# A helical minibinder against a YkgJ family protein

The target is a YkgJ family cysteine cluster protein from Thermotogales, or possibly one domain of it. Its site combines aromatic and acidic side chains from loops and strands with the face of a helix.

Target sequence: MKKNIGIEIPGICKACGGKCCKTFPGLATPEDFGAPDRDLMREKLLKALISGRWTVDWVDQDAELYFVRPAIKGFEGSVFDHAYNGECTFLTNTGCELDFSERPESCRMLIPKLEERCDPQGYTRMYVSKIWKDYVDVLIDVAIEVENSQ

Starting binder, 67 residues: SRERRRRLESLLRAFTGKYPRAAARLREANRAYAAGDGKYSPEQRDRIRNRAQMYRAIVRRLRRQLA

Predicted complex (target, then binder):
């Protein structure tokens, strides 16, 4: 069963000032970075990680459970960054700096709610890391190359 | 391929050099904390630890790929 596509509700999101992004950035999936085309993935991941606005985080390094997310404010430029809290680098006074189509999948699937936490529809770190597992070879190879170049 | 192997060997050499330095920085941060020195915040110390752990993981991965 497919998850419902979330819709930004401008009035709610502007009024709350991006409360979801203040606690932790959204979680990307391989499709956000060109999956399943591995050559395209290398290109997009390279650009994203070099920008310093995206980072590789993980659930468990030994199990190779990694994922990509926006950087946390104050920690841009780190190719690898492990954290559980922090404000998304793309959050501004007026909401997310990214156009809706360019946001992490968890952000596009988020169901806004007026008086409680928005519904993430099960987009957890574990969930996205399992999806990334099929692409960990391209992800970690690119990340190692960027880390080495700095 | 042979080209890929040469790239992996070069990366292994690079990160084998980076890991001891990151581990030394972690030991320094831990000593400063134990001494009551406010040089590193708890958040900064966590990030120093995570970097050292990540470099160790990279070295292990590159060794597995070359085995």
């Amino acid at each position: 069963m497919k998850k419902n596509i979330g819709i930004e509700i401008p009035g709610i999101c502007k009024a709350c000032g991006g409360k979801c992004c203040k606690t932790f950035p959204g979680l990307a999936t391989p499709e956000d970075f060109g999956a399943p085309d591995r050559d395209l993935m290398r290109e997009k991941l390279l650009k994203a990680l070099i920008s310093g606005r995206w980072t590789v985080d993980w659930v468990d390094q030994d199990a190779e459970l990694y994922f990509v997310r926006p950087a946390i404010k104050g920690f841009e430029g780190s190719v690898f960054d492990h954290a559980y809290n922090g404000e998304c680098t793309f959050l501004t006074n007026t909401g997310c700096e990214l156009d809706f189509s360019e946001r992490p999948e968890s952000c596009r699937m988020l169901i806004p709610k007026l008086e409680e936490r928005c519904d993430p529809q099960g987009y957890t770190r574990m969930y996205v890391s399992k999806i990334w597992k099929d692409y960990v070879d391209v992800l970690i190879d690119v990340a190692i190359e960027v880390e080495n170049s700095q | 391929s042979r080209e890929r192997r040469r790239r992996l060997e070069s990366l292994l050499r690079a990160f084998t050099g980076k890991y001891p330095r990151a581990a030394a920085r972690l030991r320094e941060a831990n000593r400063a904390y134990a001494a009551g020195d406010g040089k590193y915040s708890p958040e900064q110390r966590d990030r120093i630890r995570n970097r050292a752990q990540m470099y160790r993981a990279i070295v292990r991965r590159l060794r597995r790929q070359l085995a």

The binder's second helix initially runs from target loop residues F75 and D81, across W58, Y66 and F80, to acidic D62 and E64. Its first helix meets target I144, E147 and N148.

All structures and effects on binding described here come from computation, not experiment. Each step mutates the best design so far, and its mutations carry forward only where stated.

## 1. E43R/R47H

With E43R/R47H, predicted affinity increases. Binder R43 keeps the glutamate's contact with target F75 and forms a salt bridge to D81, despite lying near the target's positive R69. Binder H47 replaces the old arginine's bridge with hydrogen bonds to target S78 and D81. Sharing the acidic loop this way may explain the gain, and both mutations are kept.

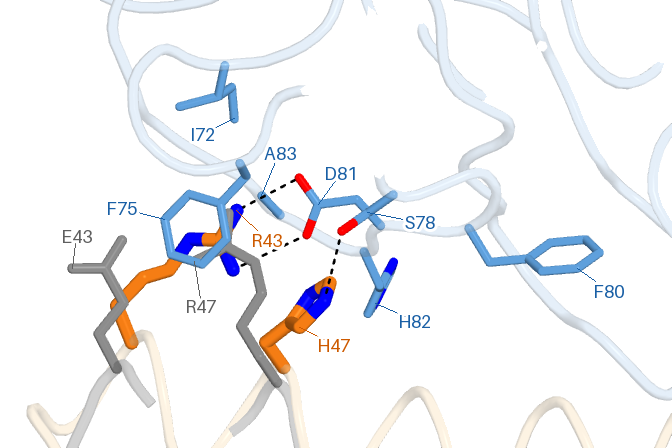
E43R and R47H, with old side chains gray and new ones orange, beside target F75, S78 and D81 in blue. In every panel, a dashed line is a polar contact in that particular model; only those that persist from model to model count as bonds in the text.

## 2. H47R/Q53E/M54I

Predicted binding is weaker after H47R/Q53E/M54I. Binder E53 gains a hydrogen bond to target Q61, and I54 adds contact with target W58. However, binder positions 43 and 47 both let go of target D81, a loss that may outweigh these additions.

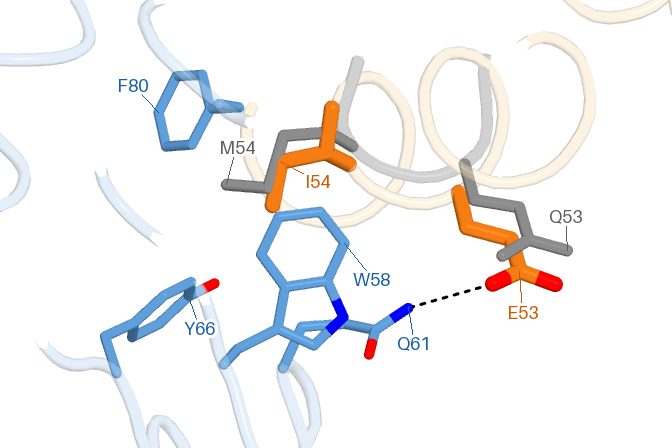
M54I and Q53E near target W58, Q61, Y66 and F80.

## 3. F15L/R60L

F15L/R60L sharply decreases predicted affinity. Binder F15 had rested against target I144, E147 and N148, while R60 only grazed target D62. Loss of the broad aromatic ring is the likelier cause, but the variant cannot be placed reliably.

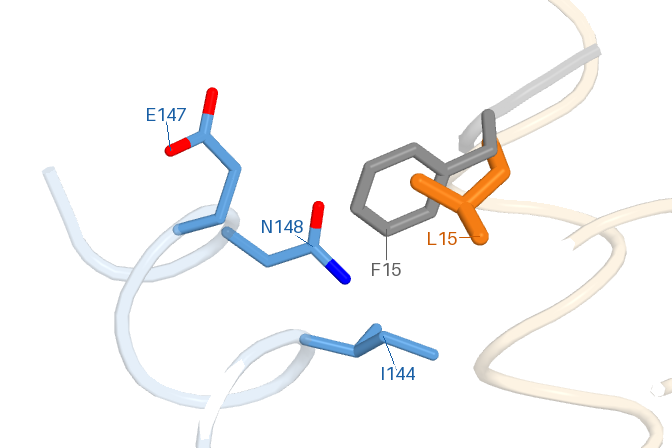
F15L beside target I144, E147 and N148.

## 4. A14G/H47F/I58R

A14G/H47F/I58R makes predicted binding much weaker, leaving no dependable model of the complex. Phenylalanine cannot supply the hydrogen bonds of binder H47, and arginine puts a charge where binder I58 met nonpolar target F80 and I144. Glycine may also loosen the binder's first helix.

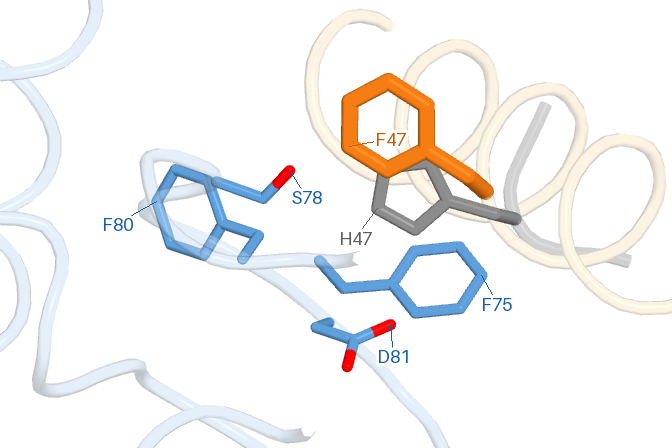
H47F, overlaid on the earlier pose, near target F75, S78 and D81.

## 5. R43Y/R51N

Predicted affinity decreases steeply with R43Y/R51N. The tyrosine still touches target F75 but cannot form a salt bridge to D81, and the short asparagine gives up the bridge to target E147. Binder R61 also loses its pairing with target D141. Removing positive charge appears costly on this acidic surface.

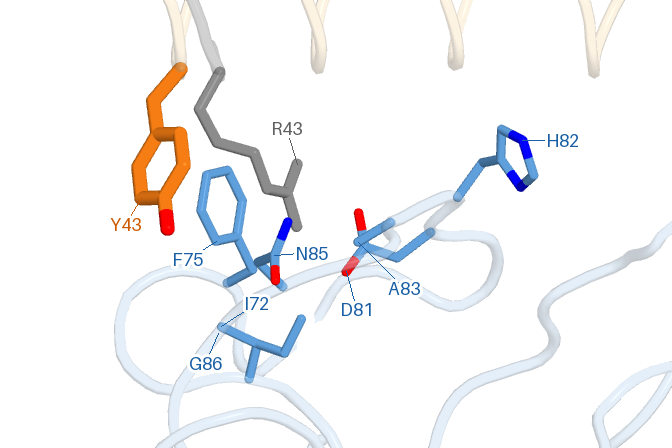
R43Y beside target F75, D81 and H82.

## 6. L11K/R43K

After L11K/R43K, predicted binding is far weaker. Binder K11 retains leucine's contact with target I144 but not N148. Binder K43 touches target F75 without bridging to D81, suggesting that charge alone does not replace arginine's reach and geometry. The link from binder R61 to target D141 also disappears.

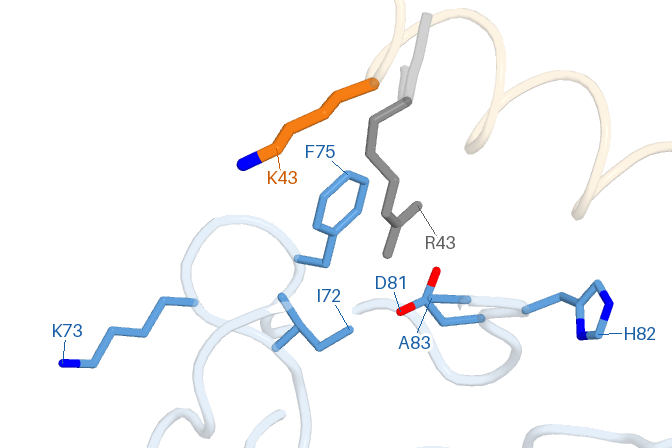
R43K near target F75, D81 and H82.

## 7. N50V/M54W/R61M

N50V/M54W/R61M brings a large decrease in predicted affinity, and the bound arrangement becomes uncertain. Tryptophan may crowd the space binder M54 occupied against target Y66 and F80, while valine alters a contact with target W58 and H82. Methionine cannot reproduce binder R61's salt bridges to target E64 and D141.

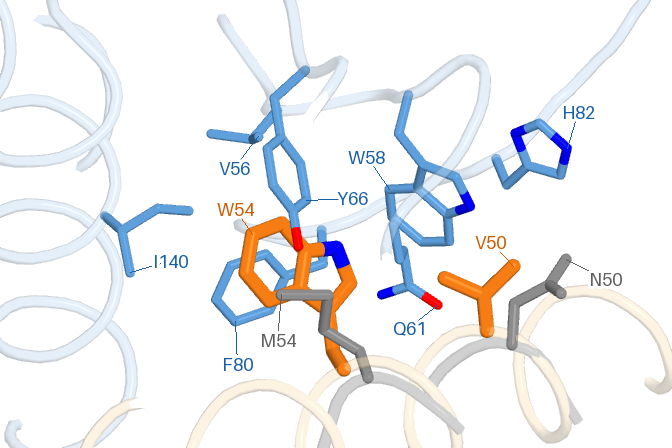
M54W and N50V among target W58, Y66, F80 and H82.

## 8. P42A/R43Q/M54I

The P42A/R43Q/M54I variant has weaker predicted binding. Binder position 42 makes no lasting contact as either residue. Isoleucine adds target W58 and Q61 to methionine's partners, but neutral glutamine loses the bridge to target D81. As in step 2, wider contact at binder position 54 does not rescue the combination.

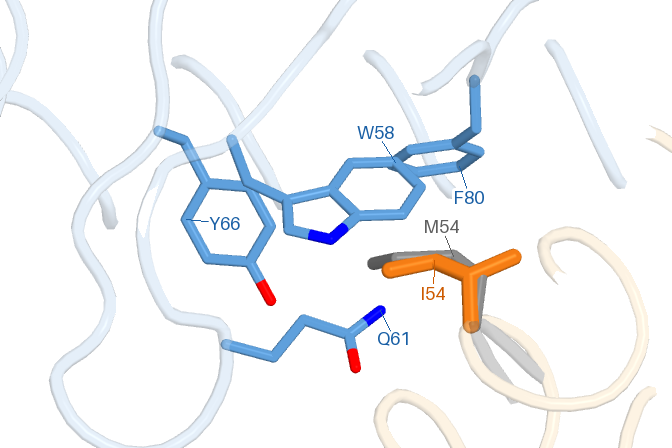
M54I among target W58, Q61, Y66 and F80.

## 9. A14R/R43N

With A14R/R43N, predicted affinity decreases greatly. Binder R14 hydrogen-bonds to target N148, which alanine scarcely reached. Yet binder N43 loses the bridge to target D81, and binder H47 its hydrogen bonds to target S78 and D81. A new bond from binder N50 to that aspartate apparently cannot compensate.

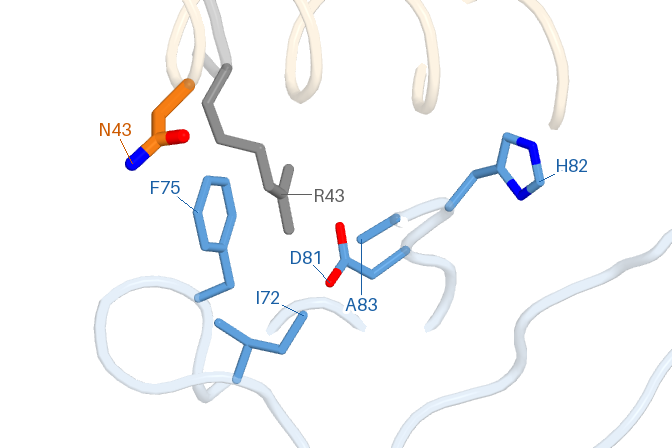
R43N beside target F75, D81 and H82.

## 10. F15E/R60Y

Predicted binding is much weaker for F15E/R60Y. No trustworthy pose emerges, but glutamate would replace a nonpolar ring with a negative charge beside target I144 and acidic E147. As in step 3, binder position 60 changes too, so the effect of losing F15 is not isolated.

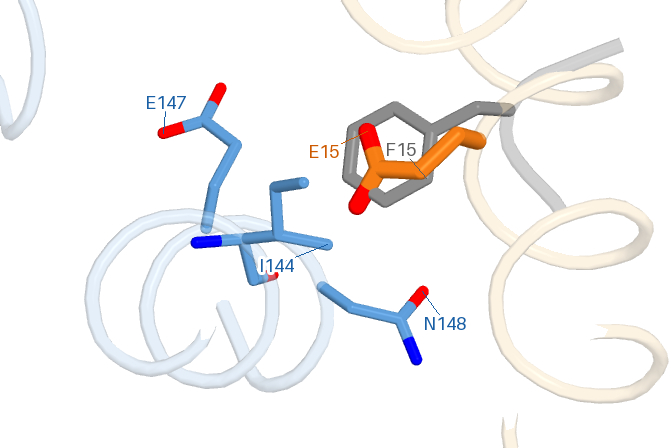
F15E, overlaid on the earlier pose, near target I144, E147 and N148.

## 11. R43F/N50Q

R43F/N50Q decreases predicted affinity. Binder Q50 bonds to the backbone of target H82 but leaves W58. Phenylalanine preserves contact with target F75, while the bridge to D81 and binder H47's hydrogen bonds vanish. An aromatic contact alone seems a poor substitute for this polar network.

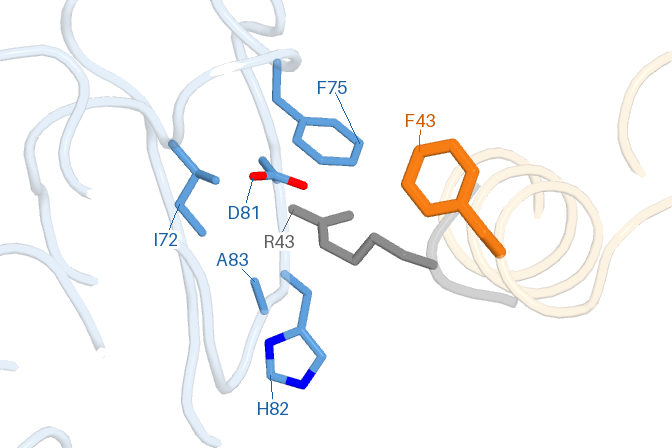
R43F near target F75, D81 and H82.

## 12. N50S/Y55F

Predicted binding is stronger with N50S/Y55F, and both mutations carry forward. Serine keeps asparagine's contacts with target W58 and H82. Phenylalanine still lies against target E147, without tyrosine's hydrogen bond. That bond appears dispensable here, though the contacts do not explain the gain.

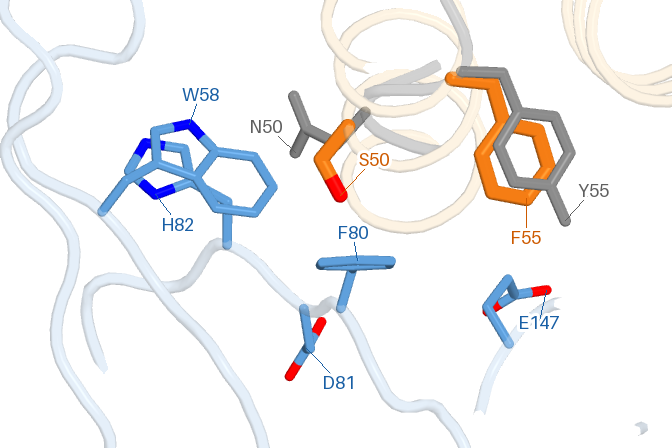
N50S and Y55F with target W58, H82 and E147.

## 13. P20R/D46H/H47R

P20R/D46H/H47R increases predicted affinity and becomes the best design so far. Binder position 20 stays out of contact. Unlike the unengaged aspartate, binder H46 meets target F75 and hydrogen-bonds to D81 and the H82 backbone. Binder R47 keeps the bond to target S78 and reaches the backbone of G74 and E76.

The pose shifts, drawing binder L11 away from the target helix while binder K18 pairs with target E147. Arginine at binder position 47 accompanied a loss in step 2; it may suit this setting because H46 now attends to target D81.

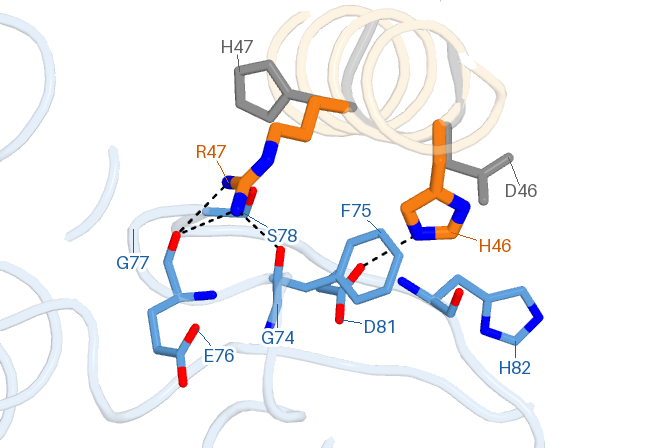
H47R and D46H, with the old binder overlaid on the new pose, near target G74, F75, E76, S78 and D81.

## 14. R43E/H46D/S50N

R43E/H46D/S50N restores three starting residues, and predicted binding is far weaker. Binder D46 disengages, E43 only brushes target F75, and in the shifted pose binder R47 loses its hydrogen bonds to the loop. Placing acids near target D81 plausibly disfavors this end of the interface.

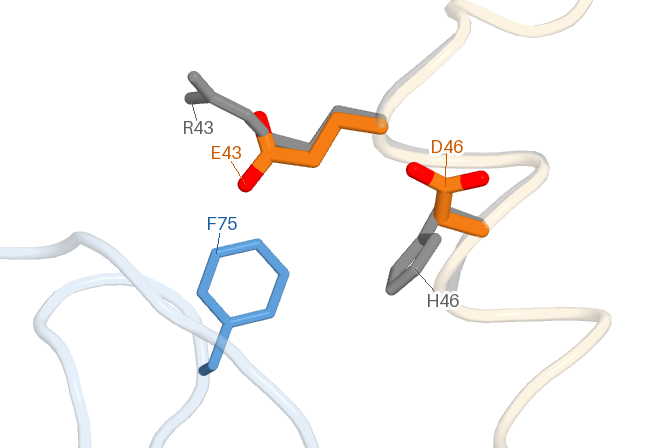
H46D and R43E near target F75, with the old binder overlaid on the new pose.

## 15. R51H/A57Y

A large decrease in predicted affinity follows R51H/A57Y. Histidine trades the salt bridge with target E147 for a bond to the F80 backbone. Where alanine sat against target F80, tyrosine reaches E64 and Y66. The pose moves, perhaps because of the added bulk or the lost bridge, and binder H46 loses target F75 and D81.

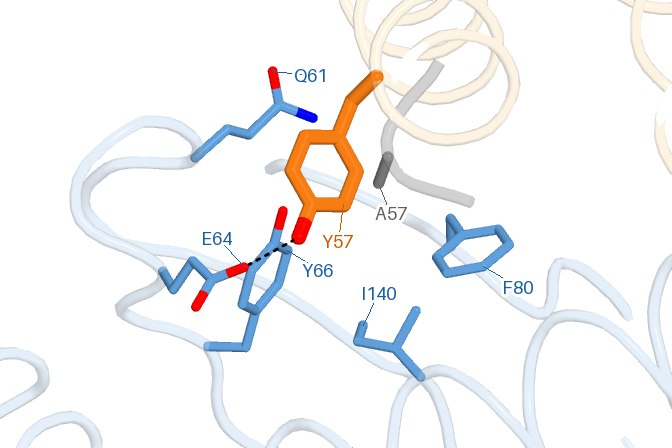
A57Y among target E64, Y66 and F80.

## 16. R47I/Q53K/F55N

With R47I/Q53K/F55N, predicted binding becomes much weaker and the binder's placement is unresolved. Isoleucine cannot make arginine's hydrogen bonds to the target loop. The other mutations may disturb binder Q53's fit against target W58 and remove the ring that covered target E147.

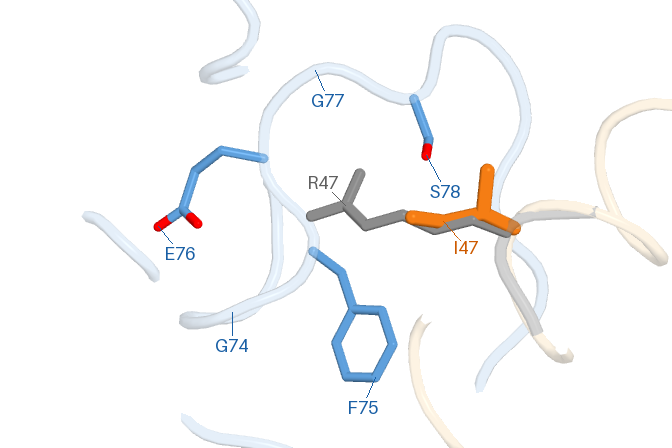
R47I, overlaid on the earlier pose, beside target G74, F75, E76 and S78.

## 17. L11H/R43Q/R47W

Predicted affinity decreases sharply after L11H/R43Q/R47W. In a shifted pose, binder H11 gains a hydrogen bond to target N148, but the glutamine loses target G74 and F75. Tryptophan touches F75 without arginine's hydrogen bonds, and binder H46 releases target D81. The loop again seems to need polar partners.

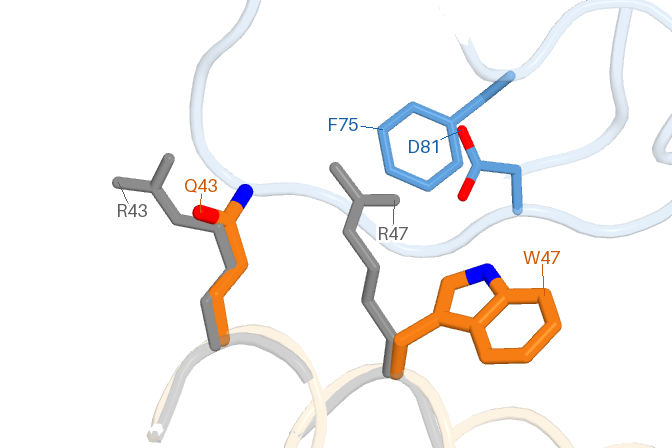
R47W and R43Q near target F75 and D81, with the old binder overlaid on the new pose.

## 18. R43S/R61G

R43S/R61G gives far weaker predicted binding, with no reliable pose. Binder R43 had lain against target G74 and F75, while binder R61 stretched along target V136, D137 and I140 and paired with E64. Such small replacements probably forfeit these contacts, and glycine may destabilize the helix.

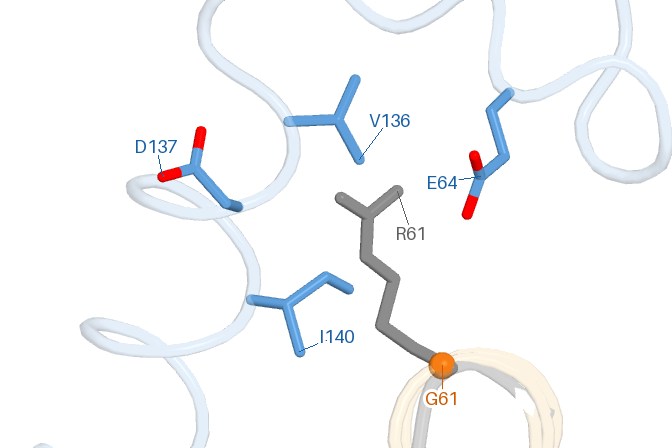
R61G, overlaid on the earlier pose, near target E64, V136, D137 and I140.

## 19. K18H/R56Y

Predicted affinity is essentially unchanged by K18H/R56Y, which is not kept. The histidine loses lysine's salt bridge to target E147. Tyrosine exchanges a bridge to target D62 for a hydrogen bond and contact with Q61, while binder R60 bonds to the target's D62 backbone. Gains and losses may roughly cancel.

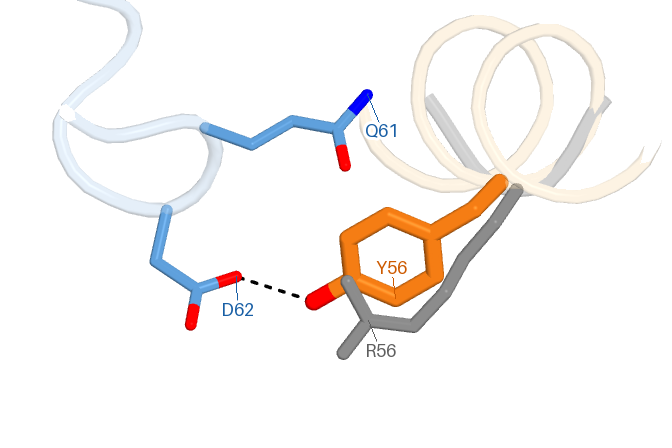
R56Y beside target Q61 and D62.

## What the predictions favor

The best design overall comes from step 13. It carries P20R/E43R/D46H/N50S/Y55F, with position 47 back at arginine, and its predicted binding is much stronger than the starting binder's.

Final sequence: SRERRRRLESLLRAFTGKYRRAAARLREANRAYAAGDGKYSPRQRHRIRSRAQMFRAIVRRLRRQLA

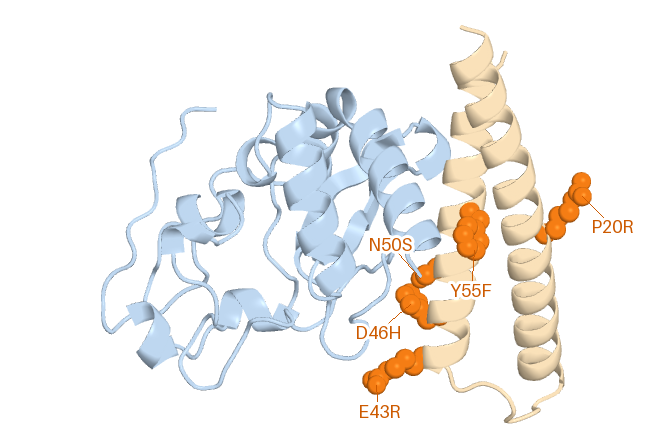
The final complex, with the target pale blue, the binder pale orange and side chains that differ from the start as orange spheres.

At the target loop from G74 to H82, the predictions favor side chains that both lie against F75 and offer polar groups: binder R43, H46 and R47. Every replacement of R43 accompanies weaker predicted binding, even lysine.

In the middle and along the target helix, the modelled interface relies on nonpolar shape. Binder M54 and small A57 meet target F80, binder F15 and I58 meet target I144, and binder F55 covers target E147. Long, positive side chains complete the site, notably binder R51 at target E147 and binder R61 at target E64. The salt bridges of binder K18 and R56 look more replaceable.

The predictions disfavor acids at binder positions 15, 43 and 46, loss of arginine at 51 or 61, charge at 58, bulky rings at 54 or 57, and hydrophobic replacements at 47. Because the mutations come in groups, each preference is an inference. The recurring pattern is that new contacts elsewhere seldom repay a loosened hold on the target's loop.